Scientist: Which surface does this 93-residue minibinder cover on its target, ribose 5-phosphate isomerase B from a DPANN archaeon?

The target sequence is MNKKIFIASDHAGFLAKQDIKEILLELGYEFEDLGPFNEDSVDFPIYAKKVAQKVQDNFNLSFGILICGSGNGMAIAANKFRGIRANLGYDEYSAKFSRLDNDANILTLRAREFDHSNYRKIIETFLTTEFSGLARHQRRIEQVTQMMEEN

The starting binder is RRPPRYVSAAVVAKFFLEEYFYLLRRLRASGDDDDDDDEARLAYLFLLLFIALRKSAEYDDDDGEAYVSVPDIRPLLRFLRRIRRLFRRRRRR

A model of the two together, with the target as the first chain:
């Protein structure tokens, strides 16, 4: 079936996360919300870690979605985790090629100063675009993975 | 046309329950002198939403789990959005 989605945000992304969960249901995706469940201030790395670890435990069977003010902090934090390839999906093009070329397994999204009507296309494109499987793409992903392991 | 997709009724129910507790927390924090009536109305509207979810659910003979089709999810989300508008935009204290 569809891959399971692990989703979290910080406080800036909380309301956007609720909208995104509606989109996921409308697209027929199942998800687990790892928090938070209100708008009280929280530290985004806590939630990036929760999602990253779930994706690590479910490689190739899951995706992550992380939302914060700009989406940048979530990508930075999630990419500290072994085997995680998180991208900021600021449009359909970036979402498509994060999957097609880079086999991204976590999508990060901007909540602030962003029209929520853009989420559906970005999310649907990310979730439905398969990795290319091309040898050069695989080789470059392996090089990125090796950087983490050596540093 | 794509065939209808299904989502676990448990996933939908958990989402609705989380929304209920979020709105309840906001309502209690407001300090409005009619909070008890508003809490009862919130609970009643979510009860109607859960009844509608249960009526939309289809049981899988193999595992006994309940699932809801995507087309049946859409009116449930419209109802949730109406509840959300009534209670997220209430008076601030």
């Amino acid at each position: 079936m569809n891959k399971k989605i692990f989703i979290a945000s910080d406080h800036a992304g909380f309301l956007a996360k609720q909208d995104i969960k509606e989109i996921l249901l409308e697209l027929g995706y199942e998800f687990e919300d790892l928090g938070p469940f209100n708008e009280d201030s929280v530290d985004f790395p806590i939630y990036a870690k929760k999602v990253a670890q779930k994706v690590q435990d479910n490689f190739n069977l899951s995706f992550g979605i992380l939302i914060c003010g700009s989406g940048n902090g979530m990508a930075i934090a999630a990419n500290k985790f072994r085997g995680i390839r998180a991208n900021l999906g600021y449009d359909e093009y970036s979402a498509k090629f994060s999957r097609l070329d880079n086999d991204a397994n976590i999508l990060t999204l901007r909540a602030r100063e962003f029209d929520h009507s853009n989420y559906r296309k970005i999310i649907e494109t990310f979730l439905t675009t398969e990795f290319s499987g091309l040898a050069r793409h695989q080789r470059r992903i392996e090089q990125v993975t090796q950087m983490m392991e050596e540093n | 046309r794509r065939p209808p997709r299904y989502v676990s009724a448990a996933v939908v129910a958990k989402f609705f329950l989380e929304e209920y507790f979020y709105l309840l927390r906001r309502l209690r924090a407001s300090g409005d002198d009619d909070d008890d009536d508003d809490e009862a109305r919130l609970a009643y509207l979510f009860l109607l939403l859960f009844i509608a979810l249960r009526k939309s659910a289809e049981y899988d003979d193999d595992d006994g789990e309940a699932y809801v089709s995507v087309p049946d999810i859409r009116p449930l989300l419209r109802f949730l959005r109406r509840i959300r508008r009534l209670f997220r935009r209430r008076r601030r204290r």

Colleague: It covers an acidic face of one target helix, including Glu22, Leu25 and Glu26, the neighbouring strand around Phe31, and a loop from Phe37 to Asp40. All structures and outcomes here are computed predictions, not measurements. Each round is compared with the parent, the best design so far.

Scientist: Does the binder gain or lose affinity with p.Glu18Lys/p.Tyr22Thr/p.Arg25Lys/p.Arg84Leu?

Colleague: It loses heavily in the prediction, with no reliable pose. The parent's Glu18 pairs with target Lys21, so lysine could bring repulsion. Threonine lacks Tyr22's reach to target Phe14 and Glu39, and leucine cannot keep Arg84's salt bridge to target Glu22.

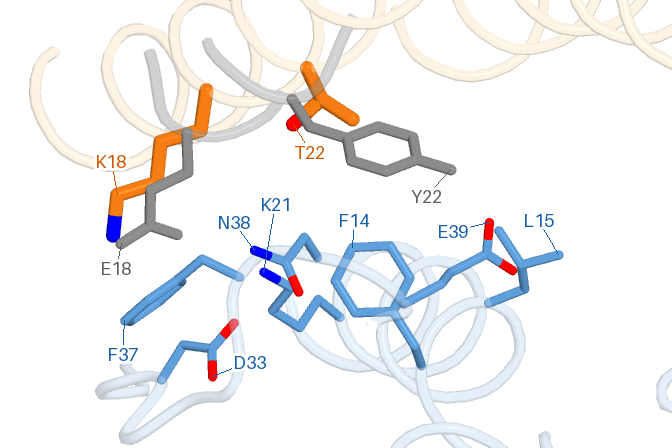
Binder p.Tyr22Thr/p.Glu18Lys near target Phe14, Lys21 and Glu39, with old side chains gray, new ones orange and target residues blue. Each close-up shows one of several predicted models, with close polar atoms joined by dashes; some don't hold up in repeat predictions, and the text doesn't count them.

Scientist: Imagine p.Val7Met/p.Phe15Tyr/p.Val70Leu/p.Leu77His. How would affinity compare?

Colleague: Predicted affinity is far lower, and the placement is uncertain. Binder Phe15 lies against target Lys21, Glu22, Leu25 and Phe31, and Leu77 also touches that leucine. Adding polar groups around this greasy patch may be costly.

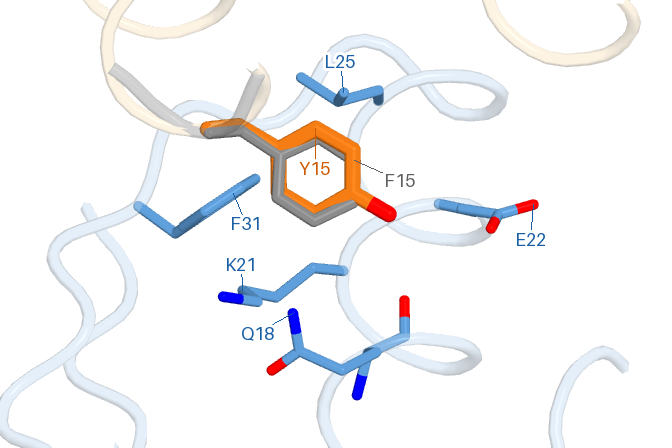
Binder p.Phe15Tyr, overlaid on the parent's pose, near target Leu25 and Phe31.

Scientist: Does p.Tyr6Ser/p.Val7Leu/p.Tyr22Trp/p.Arg88Glu raise binding?

Colleague: No, predicted binding falls sharply, without a trustworthy pose. Tryptophan lacks the hydroxyl that binder Tyr22 can offer target Glu39, and Glu88 adds negative charge near an acidic surface. Either might contribute.

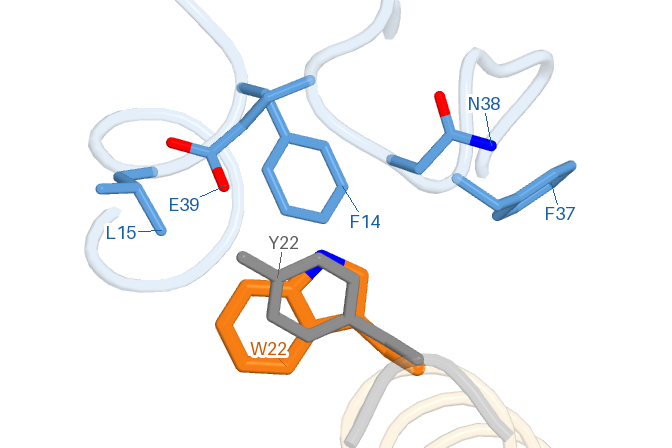
Binder p.Tyr22Trp, overlaid on the parent's pose, near target Phe14, Asn38 and Glu39.

Scientist: Is p.Val70Phe/p.Ile73Phe a gain, a loss or neutral?

Colleague: A large predicted loss, with no dependable pose. Binder Val70 rests on target Glu26, while Ile73 only grazes target Leu25. Two aromatic rings may be too bulky here.

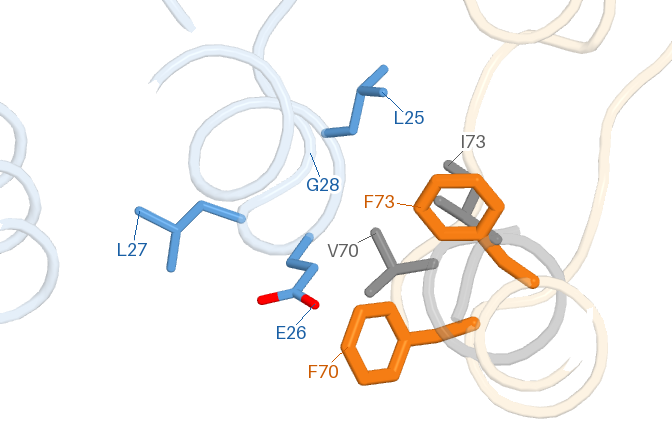
Binder p.Val70Phe/p.Ile73Phe beside target Leu25 and Glu26.

Scientist: Is affinity gained or lost with p.Arg5Lys/p.Val7Ile/p.Val70Lys/p.Arg81Leu?

Colleague: Much is predicted to be lost, and the docking is unresolved. Binder Arg5 hydrogen-bonds to target Asn2 and the Leu27 backbone, a double role that lysine may fill poorly. Leucine also forfeits Arg81's salt bridges to target Glu22 and Glu26.

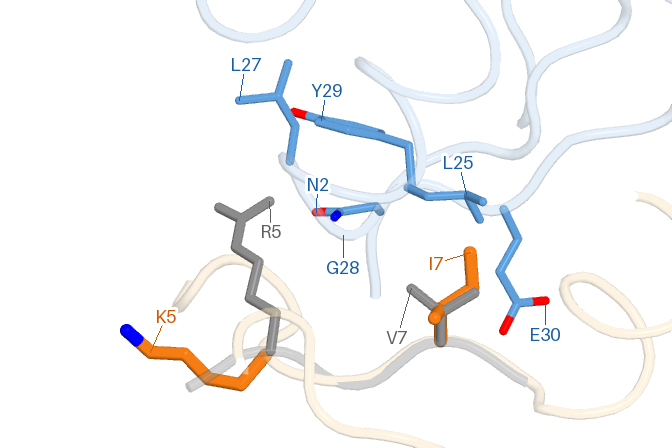
Binder p.Arg5Lys/p.Val7Ile, overlaid on the parent's pose, near target Asn2, Leu27 and Gly28.

Scientist: How would a version carrying p.Arg2Phe/p.Val70Glu/p.Ile73Tyr/p.Arg84Asn compare?

Colleague: Its expected affinity is much lower, again without a settled pose. Binder Glu70 would put an acid beside target Glu26, and Asn84 gives up the charge pairing with target Glu22. Both plausibly hurt.

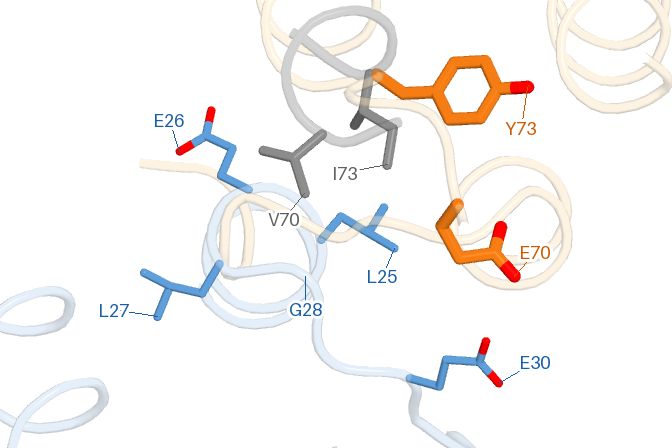
Binder p.Val70Glu/p.Ile73Tyr, overlaid on the parent's pose, near target Leu25 and Glu26.

Scientist: Would p.Val12Phe/p.Arg25His/p.Arg81His/p.Arg84Lys strengthen binding?

Colleague: No, modelled binding drops steeply, and no convincing pose emerges. The three binder arginines form salt bridges with target Asp40, Glu22 and Glu26. Histidine is shorter and mostly uncharged, so it probably substitutes poorly, although Lys84 keeps its charge.

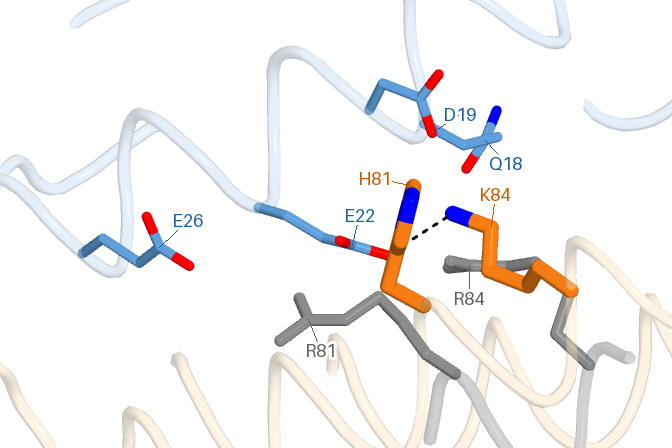
Binder p.Arg81His/p.Arg84Lys near target Glu22 and Glu26.

Scientist: How would you label p.Val11Thr/p.Leu77Ile?

Colleague: A predicted gain, and both mutations enter the parent. Binder Val11 packs against target Glu30 and Phe31. The similarly shaped threonine keeps the Phe31 contact and hydrogen-bonds to Glu30, while binder Ser8 adds another bond to that glutamate. Ile77 touches only target Glu22, whereas leucine also reaches Leu25 and Glu26, so the new hydrogen bonds seem the likelier benefit.

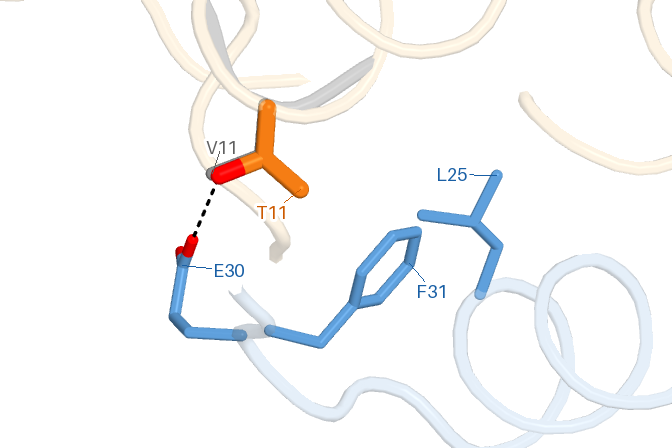
Binder p.Val11Thr beside target Glu30 and Phe31.

Scientist: Does p.Lys55Ala/p.Ile77Leu gain or lose affinity?

Colleague: Neither: the prediction is about level, so the parent stays. Binder Leu77 recovers its contacts with target Leu25 and Glu26, and position 55 makes no lasting contact. This points to Thr11 as the source of the previous gain, unless Ala55 masks an effect.

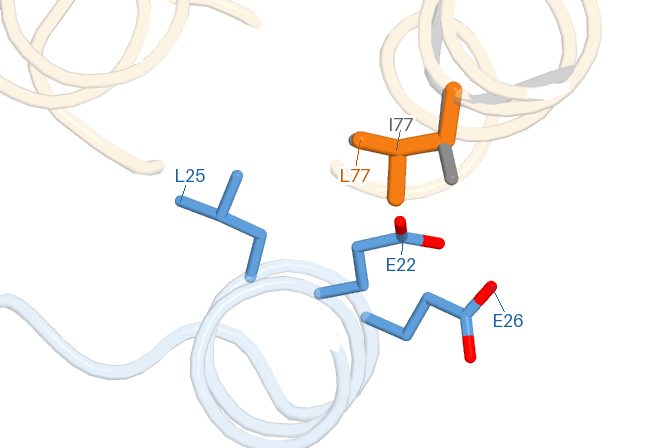
Binder p.Ile77Leu against target Glu22, Leu25 and Glu26.

Scientist: Suppose we make p.Phe15Met/p.Glu19Lys/p.Tyr22Arg/p.Arg25Met. Where does affinity stand?

Colleague: Far below the parent's in the prediction, with the binding mode uncertain. The binder's first helix gives up two packing rings, Glu19's hydrogen-bonding partnership with target Gln18 is altered, and Met25 cannot form a salt bridge to target Asp40. Their shares cannot be separated.

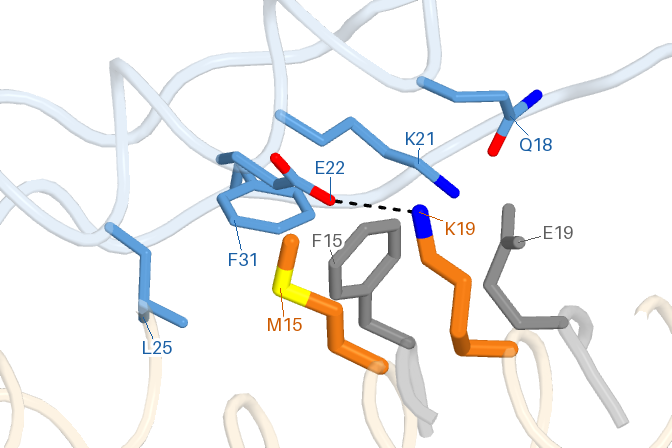
Binder p.Phe15Met/p.Glu19Lys near target Gln18, Leu25 and Phe31.

Scientist: Does p.Glu18Tyr/p.Glu19Ala/p.Arg81Met/p.Arg84Ile improve binding?

Colleague: No, computed binding is much weaker, and no pose is credible. Four charged binder residues become neutral, which rules out their salt bridges to target Lys21, Glu22 and Glu26. Hydrophobic side chains probably suit those partners poorly.

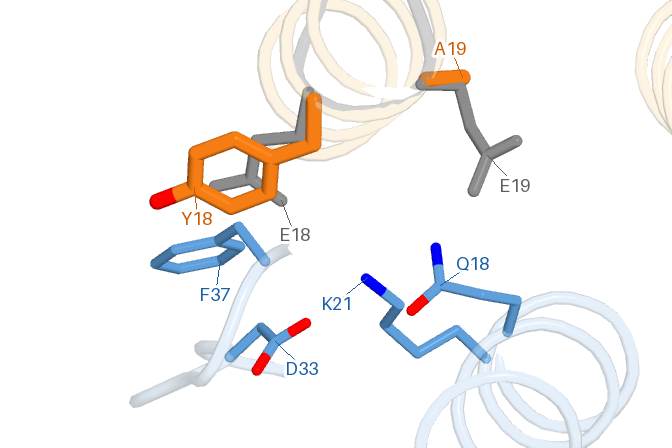
Binder p.Glu18Tyr/p.Glu19Ala, overlaid on the parent's pose, near target Gln18, Lys21 and Phe37.

Scientist: Gain, loss or neutral for p.Glu19Asp/p.Arg25His?

Colleague: A predicted loss. Binder Asp19 keeps the hydrogen bond to target Gln18. His25 still packs on target Asn38 but lacks arginine's salt bridge to Asp40, and binder Arg81 stops packing on target Glu22. Losing the Asp40 link is a plausible cause.

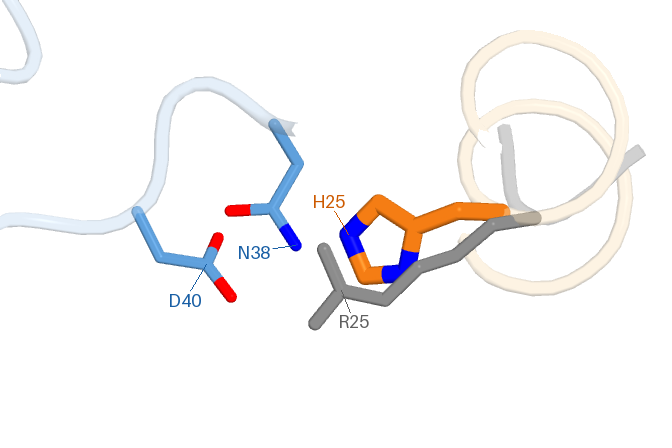
Binder p.Arg25His beside target Asn38 and Asp40.

Scientist: Which way does affinity move with p.Tyr22Lys/p.Arg25Met/p.Ile73Leu/p.Leu80Ile?

Colleague: It is predicted to fall a long way, leaving no reliable pose. The swaps at binder positions 73 and 80 are conservative. Removing both Tyr22's ring and Arg25's charge may loosen the hold on the target loop from Asn38 to Asp40.

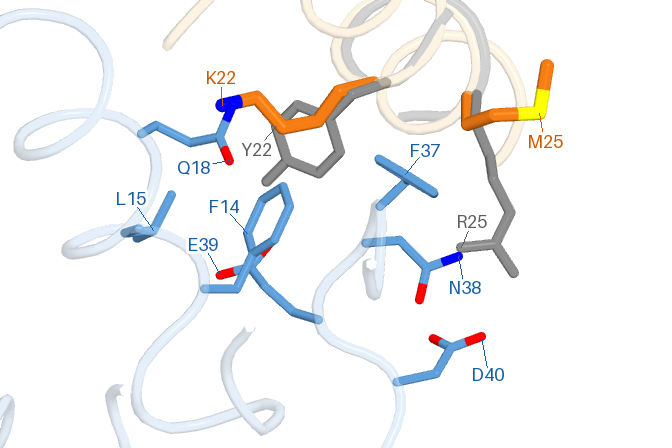
Binder p.Tyr22Lys/p.Arg25Met, overlaid on the parent's pose, near target Phe14, Asn38, Glu39 and Asp40.

Scientist: Picture the parent with p.Glu18Asp/p.Phe21Asn/p.Arg25Tyr/p.Leu48Gln. How does it compare?

Colleague: Its predicted affinity is far higher, making it the new parent. Binder Tyr25 keeps the packing on target Asn38 and hydrogen-bonds to Asp40, so a positive charge there seems dispensable. Asp18 loses the salt bridge to target Lys21, yet stays against Phe37 and near the like-charged Asp33. Binder Ile77 now reaches target Leu25 and Glu26. Positions 21 and 48 make no steady target contact but might influence the fold, so no single mutation earns the credit.

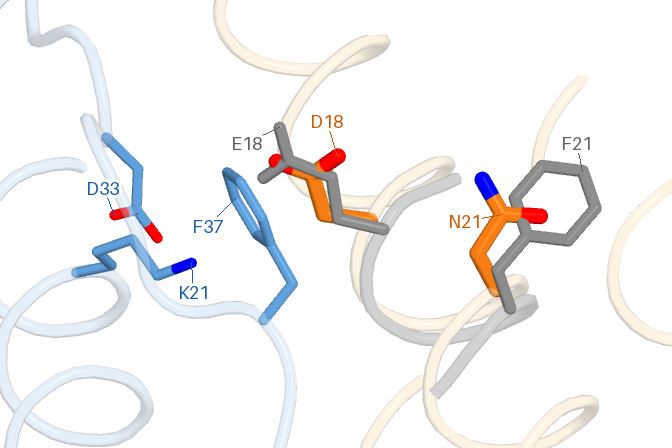
Binder p.Glu18Asp/p.Phe21Asn with target Lys21, Asp33 and Phe37.

Scientist: Does p.Thr11Ala/p.Asp18Glu/p.Ile77Phe/p.Leu80Gln raise binding?

Colleague: No, it greatly lowers predicted binding. Binder Ala11 loses threonine's contacts with target Glu30 and Phe31, Ser8's hydrogen bonds to Glu30 vanish, and Val7 leaves target Gly28. Binder Phe77 keeps the same partners, Gln80 remains marginal, and Glu18 regains target Lys21 but leaves Phe37. The loosened grip around Glu30 may explain the loss.

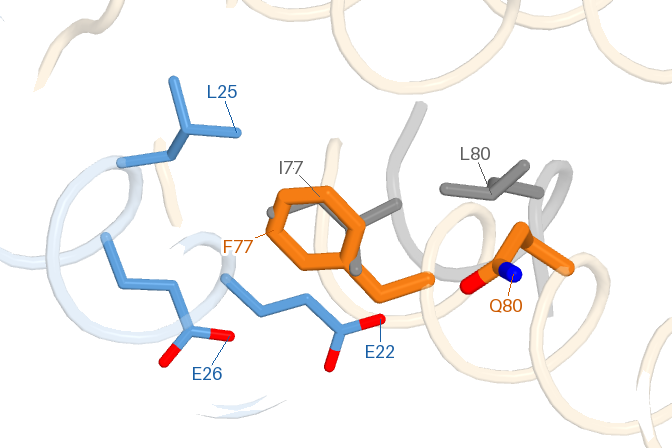
Binder p.Ile77Phe/p.Leu80Gln near target Glu22, Leu25 and Glu26.

Scientist: What label fits p.Val7Leu/p.Phe15Met/p.Asp18Glu/p.Arg81His?

Colleague: A large predicted loss. Binder Leu7 touches more of the target, Met15 keeps phenylalanine's partners, and Glu18 restores the bridge to target Lys21. However, His81 trades salt bridges with target Glu22 and Glu26 for a hydrogen bond and packing on Glu22 alone. That may outweigh the additions, though methionine could also fill its site less well.

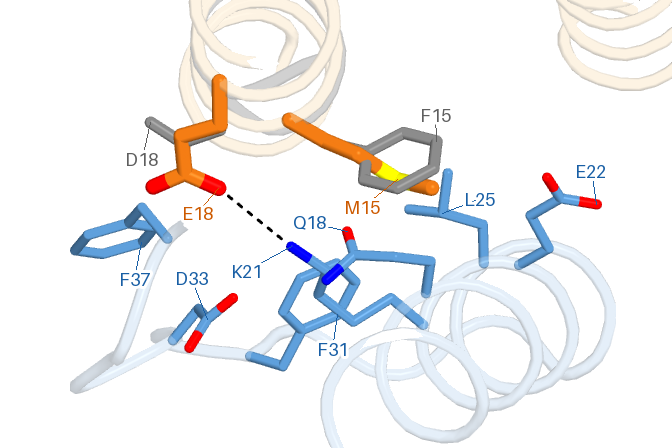
Binder p.Phe15Met/p.Asp18Glu near target Lys21, Leu25, Phe31 and Phe37.

Scientist: Does p.Lys14Gln/p.Lys55Ala/p.Asp61Glu/p.Phe87Ile gain or lose affinity?

Colleague: It gains in the prediction, and all four are kept. None of these binder positions steadily touches the target before or after, so contacts do not explain the result. An effect on the binder's own fold is possible.

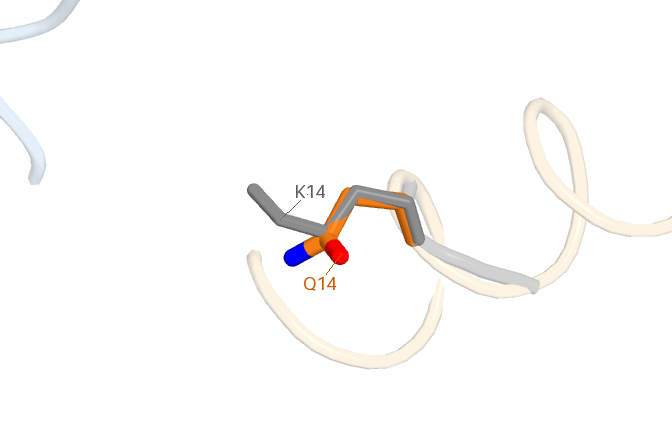
Binder p.Lys14Gln, with no target residue close enough to draw.

Scientist: Which design is best overall?

Colleague: That last one, which has a confidently modelled interface and is predicted to bind far better than the start. It carries p.Val11Thr/p.Lys14Gln/p.Glu18Asp/p.Phe21Asn/p.Arg25Tyr/p.Leu48Gln/p.Lys55Ala/p.Asp61Glu/p.Leu77Ile/p.Phe87Ile.

Its sequence is RRPPRYVSAATVAQFFLDEYNYLLYRLRASGDDDDDDDEARLAYLFLQLFIALRASAEYDEDDGEAYVSVPDIRPLIRFLRRIRRLIRRRRRR

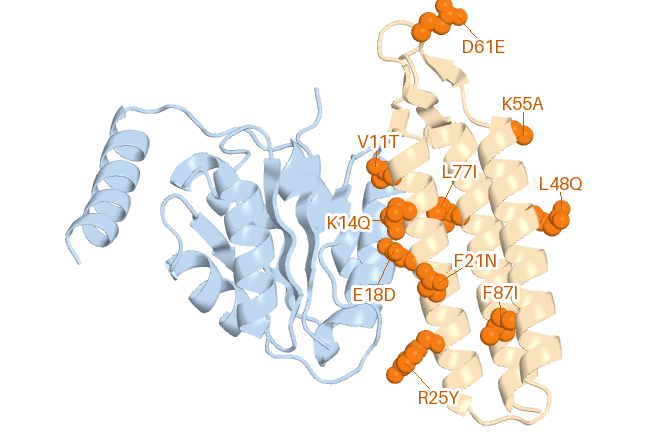
The final complex, with the target pale blue, the binder pale orange and side chains that differ from the start as orange spheres.

Scientist: So what does this target want from a binder?

Colleague: The predictions favor a hydrophobic centre ringed by polar contacts. Binder Phe15 covers target Leu25 and Phe31, with leucine or isoleucine nearby at 77 and a compact valine at 70. Small hydroxyl side chains at binder positions 8 and 11 engage target Glu30, and Arg5 holds target Asn2 and the Leu27 backbone. Binder tyrosines at 22 and 25 combine packing with hydrogen bonds to target Glu39 and Asp40. Binder arginines at 81 and 84 complement target Glu22, with Arg81 also reaching Glu26. The best design has aspartate at 18 against target Phe37 and glutamate at 19 bonded to target Gln18.

Because mutations come in groups, each preference is an inference. Still, the predictions argue against replacing binder Phe15 or Tyr22, neutralizing Arg81 and Arg84, crowding positions 70 and 73 with rings, or giving up the hydrogen bonds to target Glu30 and Asp40.